A site built from helices, with oily side chains interspersed among charged and amide groups, asks a binder to cover nonpolar surface without leaving buried polar groups unpaired. The phasin domain-containing protein from Actibacterium poses this problem.

Target sequence: MSTKTPLSIFPAGDTEGFSALSTFGTSIMENMGRYGTEVVEFMSLRLQEDFKTQHELMQCRDMSKLAEIQSRYLKTAMDQYSAETGKLMKMGTEIFGDAFKNAKS

Starting minibinder, 92 residues: SEKMKIIIILLMLANVIPDIVFFKKKGVSEKIIKKFYSKAFKFLKKLAKELKDDKEAKKKILKIIDKVSKVSDKDLKEAFKEVKKLLKKYLN

In silico complex, binder last:
């Protein structure tokens, strides 16, 4: 009772049907994992931008320079949000396509 | 100057809050967001505690940081509203 039985020990009955279902489930889990990974990576990127700007602001002695730093930050943030939103939307539309294709092959 | 420092802290808060709101909208849990931003919250709190001249601004900013660190929709909305109000005051 202390050991887990590997799949290869089970009788090899309907391997083609089992393989297709397993591949379909694996593809969905992998694509959902890709979504989570992308969001975490984007969080790290945004946090890096926040810290970088924080450092620049702390060194600033001049209101006009402060406005320049903040304007650059906002432009970068808006561009990155737009790109990330498009990337996540593309991933969403690919999840079913990849899962279905992988299950058929 | 301390006025400049107050403005910088408020700008840092104004930059962090939209990032947090974005991640909540994309399905990231409050627990994960709190973990990722814990160092940022600690740093902002340290900066606010160094304020010495404007005790009222210090108190308000520390309260804003506490609200943001809770990462709830209500607290984030209230915190952002207060940040905008204070920025308008100090940039006039």

Every structure and every effect on binding described here is computed by a predictive model, not measured.

The binder's first helix runs along the site from target Met63 to target Tyr35, while its second covers target Met43 through Met58. Each step makes replacements in the best design so far, and these are carried forward only if the prediction improves.

The first step is A40H/S72T. In the second helix, binder Ala40 only grazes target Phe51, while Ser72, in a binder loop, has no lasting contact. The variant comes out ahead in the prediction, and both replacements are kept. His40 rests against target Gln54 and hydrogen-bonds to it, which probably explains the gain, since Thr72 remains unengaged.

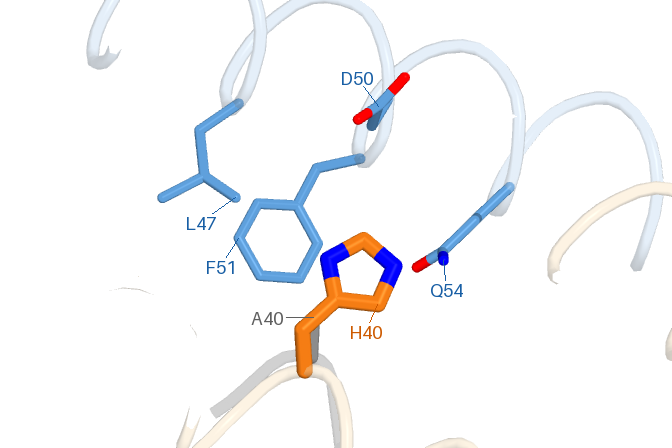
A40H near target Phe51 and Gln54, with the old side chain gray, the new one orange and target residues blue. The close-ups each come from a single predicted structure, whose polar contacts are dashed; the description keeps to bonds found in a majority of the models.

M4A/F36L/L47M alters binder Met4, which covers target Arg61, Asp62, Met63 and Leu66, along with Phe36 and Leu47, which meet target Met43 and Met58 respectively. It is predicted to bind worse. Ala4 and Met47 scarcely reach the target, and Leu36 now lies against target Phe10, Ala20, Leu21 and Leu47. Thinner nonpolar coverage of the original site is a plausible cause.

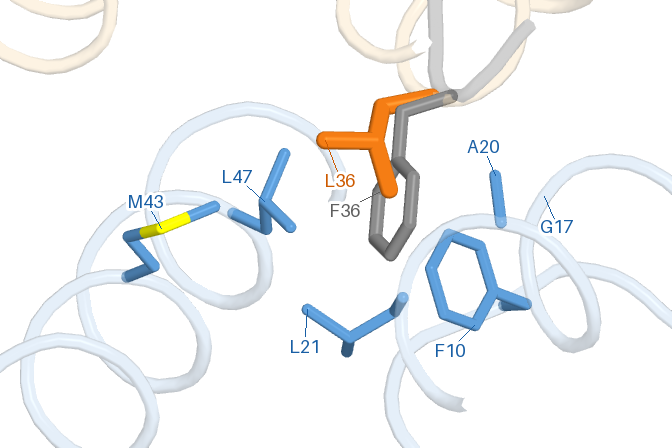
F36L among target Phe10, Ala20, Leu21, Met43 and Leu47, with the old binder laid onto the new pose.

In D19Y/H40N, binder Asp19 starts with a salt bridge to target Arg46 and hydrogen bonding to target Tyr81, and His40 with its bond to target Gln54. The pair falls far behind in the prediction. No reliable binding arrangement emerges, perhaps because a bulky, neutral tyrosine cannot replace the carboxylate, although the shorter Asn40 may contribute.

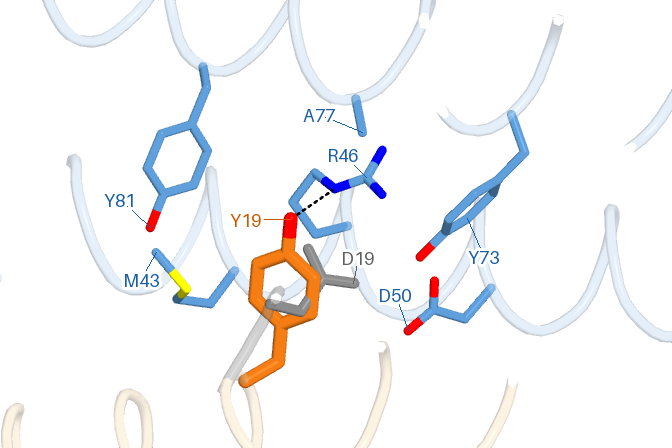
D19Y beside target Arg46, Asp50, Tyr73 and Tyr81.

I8V/N15V/Y37H changes Ile8, on target Leu57; Asn15, hydrogen-bonded to target Gln70 and Tyr73; and Tyr37, on target Leu47. This design underperforms badly in silico, and its placement is too uncertain to read contacts from. Valine lacks asparagine's hydrogen-bonding amide, one possible cause among these replacements.

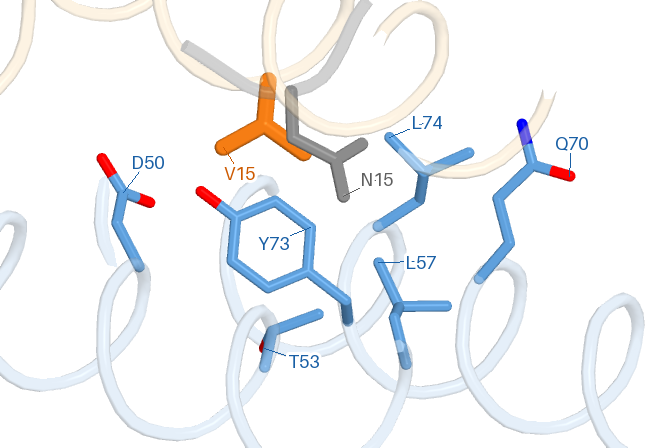
N15V near target Leu57, Gln70 and Tyr73.

P18G/K26A concerns the first helix, where Pro18 brushes target Tyr81, and Lys26 touches target Leu88 and shares a backbone hydrogen bond with target Tyr35. Predicted binding improves, and both replacements are retained. Gly18 makes a backbone hydrogen bond to target Tyr81, Ala26 keeps the bond to Tyr35, and binder Tyr37 gains one to target Asp50. Removing proline's ring may let the helix settle more closely, though neither replacement is tested alone.

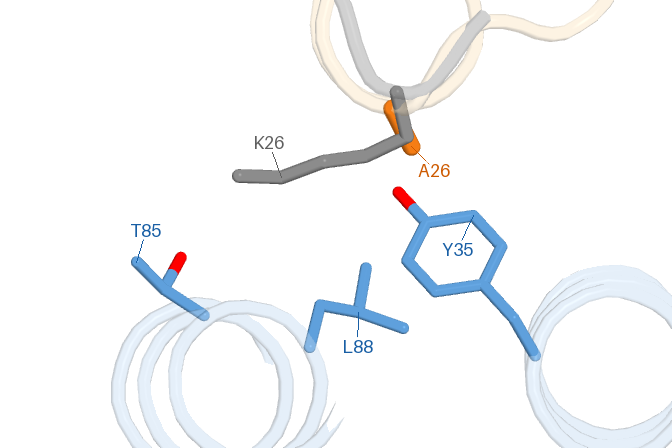
K26A with target Tyr35, Thr85 and Leu88.

Next comes V16G/A26V, where Val16 skims target Asp50 and Ala26 holds the backbone bond to target Tyr35. The result is about level in the prediction and is not adopted. Gly16 stays marginal, while Val26 keeps the bond and reaches target Leu88. Lysine, alanine and valine all preserve that bond, suggesting that it depends little on the side chain.

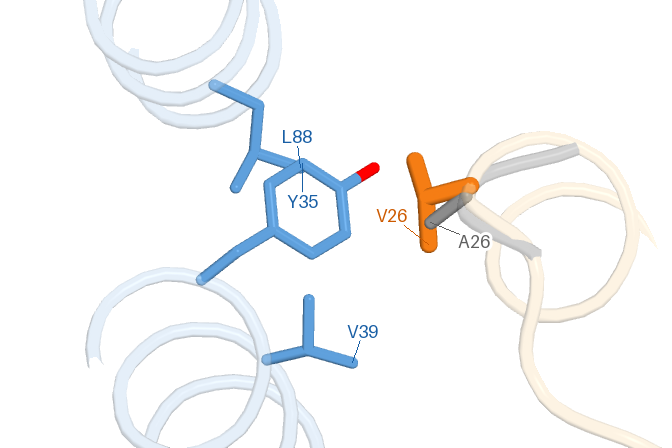
A26V with target Tyr35, Val39 and Leu88.

N15H/F22N replaces the asparagine facing target Gln70 and Tyr73 and the phenylalanine nestled against target Phe42, Tyr81 and Glu84. The variant is predicted to bind far worse. His15 still hydrogen-bonds to Gln70, but Asn22 retains only Tyr81, and binder Met4 and Ile8 lose some packing. Loss of the broad aromatic face seems the likelier cause.

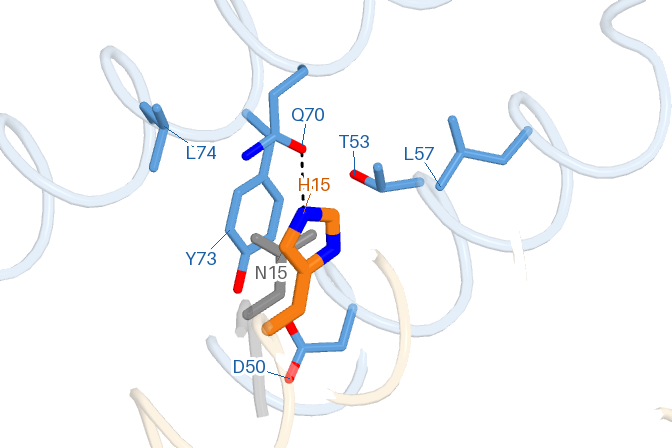
N15H near target Gln70, Tyr73 and Leu74.

F22R/L44F exchanges that same ring together with binder Leu44, which has no persistent partner on the target. It underperforms by a wide margin in silico. Arg22 keeps only target Tyr81, Phe44 just reaches target Gln54, and binder Gly18 and Asp19 lose their backbone hydrogen bonds with Tyr81. A long, charged chain appears a poor substitute for the ring.

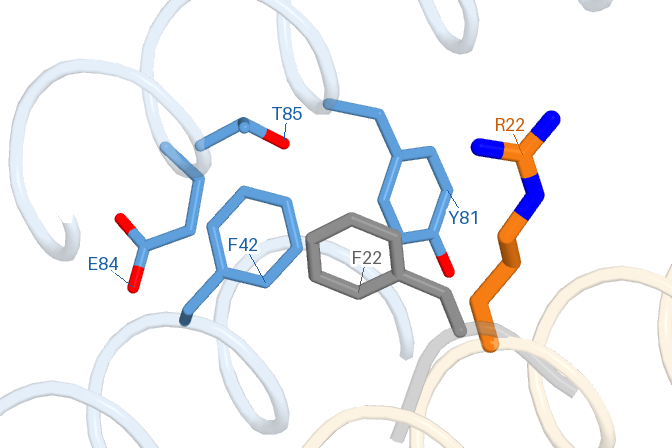
F22R among target Phe42, Tyr81, Glu84 and Thr85.

In L11N/I32F/L44F, Leu11 initially lies against target Leu66 and Gln70, Ile32 grazes target Met43, and Leu44 is unengaged. The combination outperforms the best design so far in silico and takes its place. Asn11 hydrogen-bonds to target Gln70, Phe32 covers target Met43 and Phe44 rests on target Gln54, although binder Met4 and Ile8 shed some contacts. Pairing amide with amide and extending the second helix's reach could both help, but their shares cannot be separated.

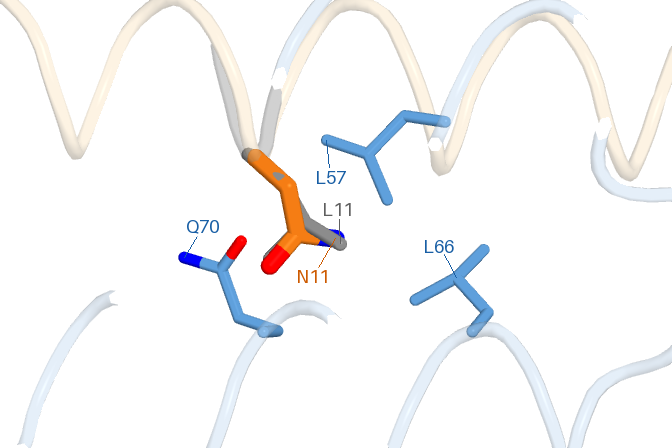
L11N beside target Leu57, Leu66 and Gln70.

F23Q/F36V involves binder Phe23, spanning target Phe42, Met43 and Arg46, and binder Phe36, over target Met43 and Leu47. Modelled binding is much worse. Val36 keeps its partners, whereas Gln23 holds only Met43, and binder His40 disengages from target Gln54. The smaller side chains probably fill this largely nonpolar patch less well.

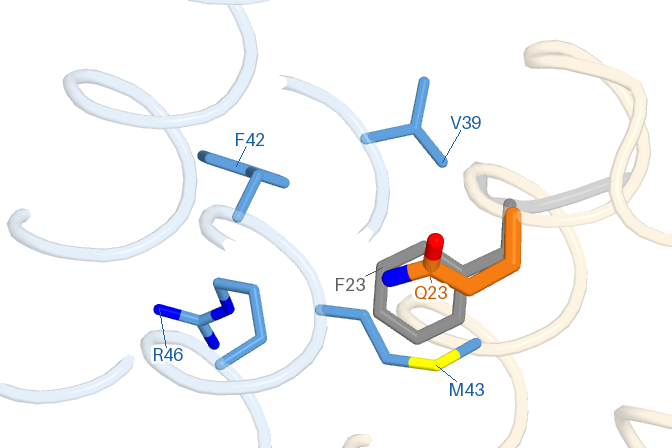
F23Q with target Val39, Phe42, Met43 and Arg46.

F22L/F23L puts leucine in place of the adjacent rings that together cover target Phe42, Met43, Arg46, Tyr81 and Glu84. It comes out far behind in the prediction. Leu22 touches only Tyr81, and Leu23 keeps Phe42 and Met43 but misses Arg46. Hydrophobicity alone therefore seems insufficient for this pair, with the size and flatness of the rings likely to matter.

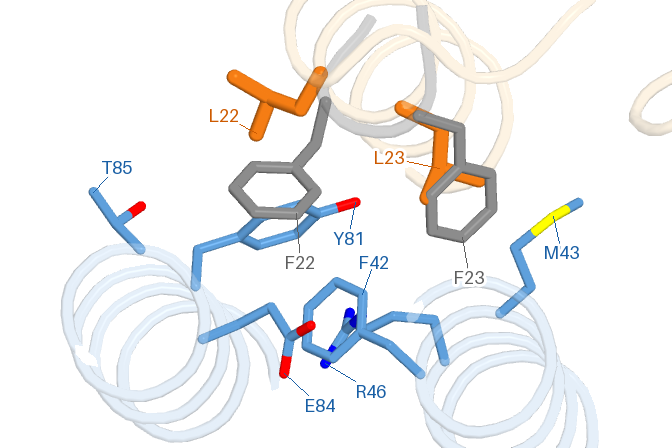
F22L/F23L against target Phe42, Met43, Arg46, Tyr81 and Glu84.

I7A/L91S changes Ile7, which lies on target Met63 and Leu66, and Leu91, in the binder's fourth helix, which brushes that methionine. Predicted binding is essentially unchanged, so the best design so far stands. Ala7 retains Met63 and Ser91 has no stable contact, while binder Lys3 and Met4 pick up target Met63 and Arg61 respectively. This edge of the interface may compensate through small adjustments.

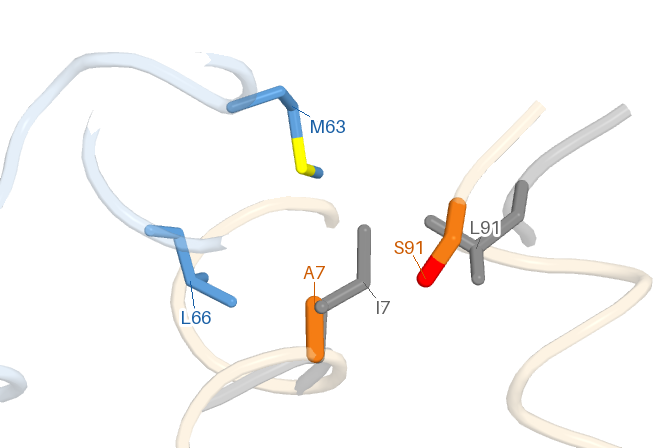
I7A/L91S near target Met63 and Leu66.

N11G/M12A/D19H acts on Asn11, bonded to target Gln70; Met12, against target Gln54; and Asp19, now linked to target Arg46, Tyr73 and Tyr81. The design underperforms severely in silico, yielding no dependable complex. Removing an amide, a nonpolar chain and a negative charge together may leave the first helix with too little to position it.

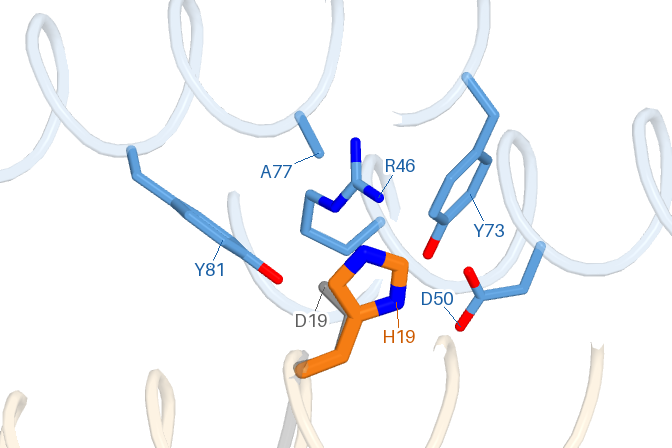
D19H near target Arg46, Tyr73 and Tyr81, with the variant laid onto the earlier design's pose.

With N11Q/D19M/L47W, the binder lengthens the amide facing target Gln70, exchanges the aspartate paired with target Arg46, and enlarges the residue on target Met58. Far worse binding is predicted, and the binder cannot be placed with confidence. Methionine cannot form aspartate's salt bridge, which is a likely factor, though crowding by the other replacements is also possible.

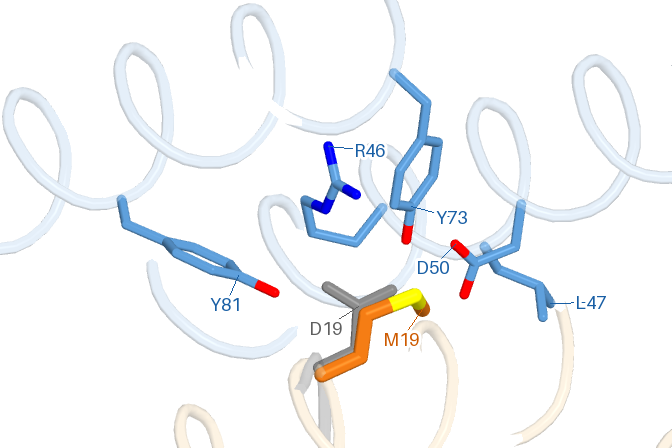
D19M near target Arg46, Asp50 and Tyr81, with the variant superimposed on the earlier design's pose.

D19S/F23L replaces both the aspartate and the phenylalanine that meet target Arg46. The variant trails far behind in the prediction, with no trustworthy geometry. Because Leu23 still allows a defined complex in F22L/F23L, suspicion falls on Ser19, which can hydrogen-bond but is short and uncharged.

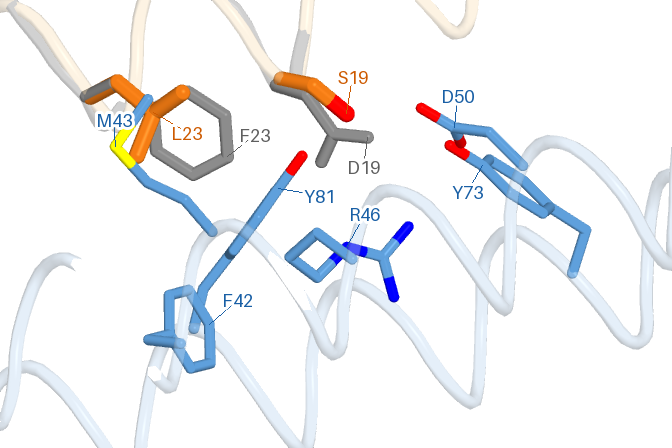
D19S/F23L near target Phe42, Arg46 and Tyr81, with the variant laid onto the earlier design's pose.

V28I/F44W/L47F enlarges the binder residues resting on target Met43, Gln54 and Met58, respectively. It comes out behind in the prediction. In the binder's loop, Ile28 adds contact with target Val39; Trp44 hydrogen-bonds to target Gln54, and Phe47 stays on target Met58. Binder His40, however, loses its hold on Gln54, suggesting that tryptophan competes with an existing interaction.

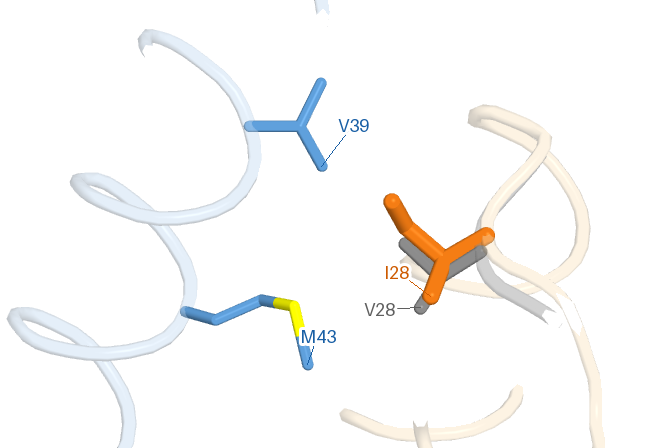
V28I beside target Val39 and Met43.

The best design overall combines A40H/S72T, P18G/K26A and L11N/I32F/L44F. It is predicted to bind far better than the start, with a confidently modelled interface.

Final sequence: SEKMKIIIILNMLANVIGDIVFFKKAGVSEKFIKKFYSKHFKFFKKLAKELKDDKEAKKKILKIIDKVSKVTDKDLKEAFKEVKKLLKKYLN

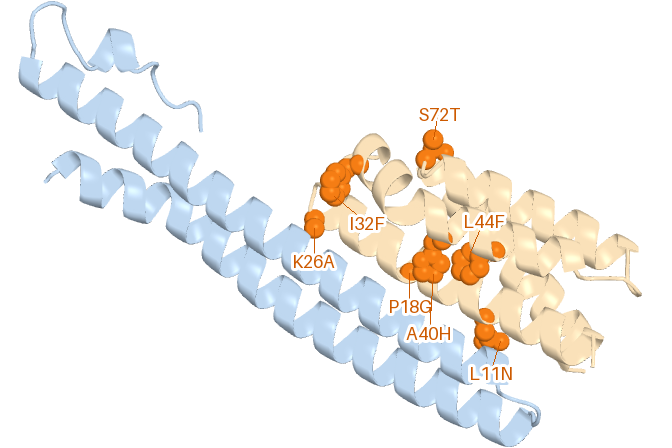
The whole final complex, with the target pale blue, the binder pale orange and side chains that differ from the start as orange spheres.

Because the replacements come in groups, preferences at single positions are inferences. The predictions most consistently favor aspartate at binder position 19, joining target Arg46, Tyr73 and Tyr81 despite the like charge of target Asp50 nearby, and phenylalanines at 22 and 23 around target Phe42. They also favor binder side chains that can hydrogen-bond to the target's glutamines: Asn11 and Asn15 for Gln70, and His40 for Gln54. In the preferred binder, small residues occupy 18 and 26, Phe32 and Phe36 cover target Met43, Phe44 lies on target Gln54, and Met4 and Leu47 supply nonpolar contact toward one end of the site.

Binder positions 7, 16 and 91 appear tolerant of smaller residues. The predictions disfavor combinations that remove the carboxylate at 19, trade the rings at 22 and 23 for polar or aliphatic chains, or add bulk at the expense of the hydrogen bond between binder His40 and target Gln54.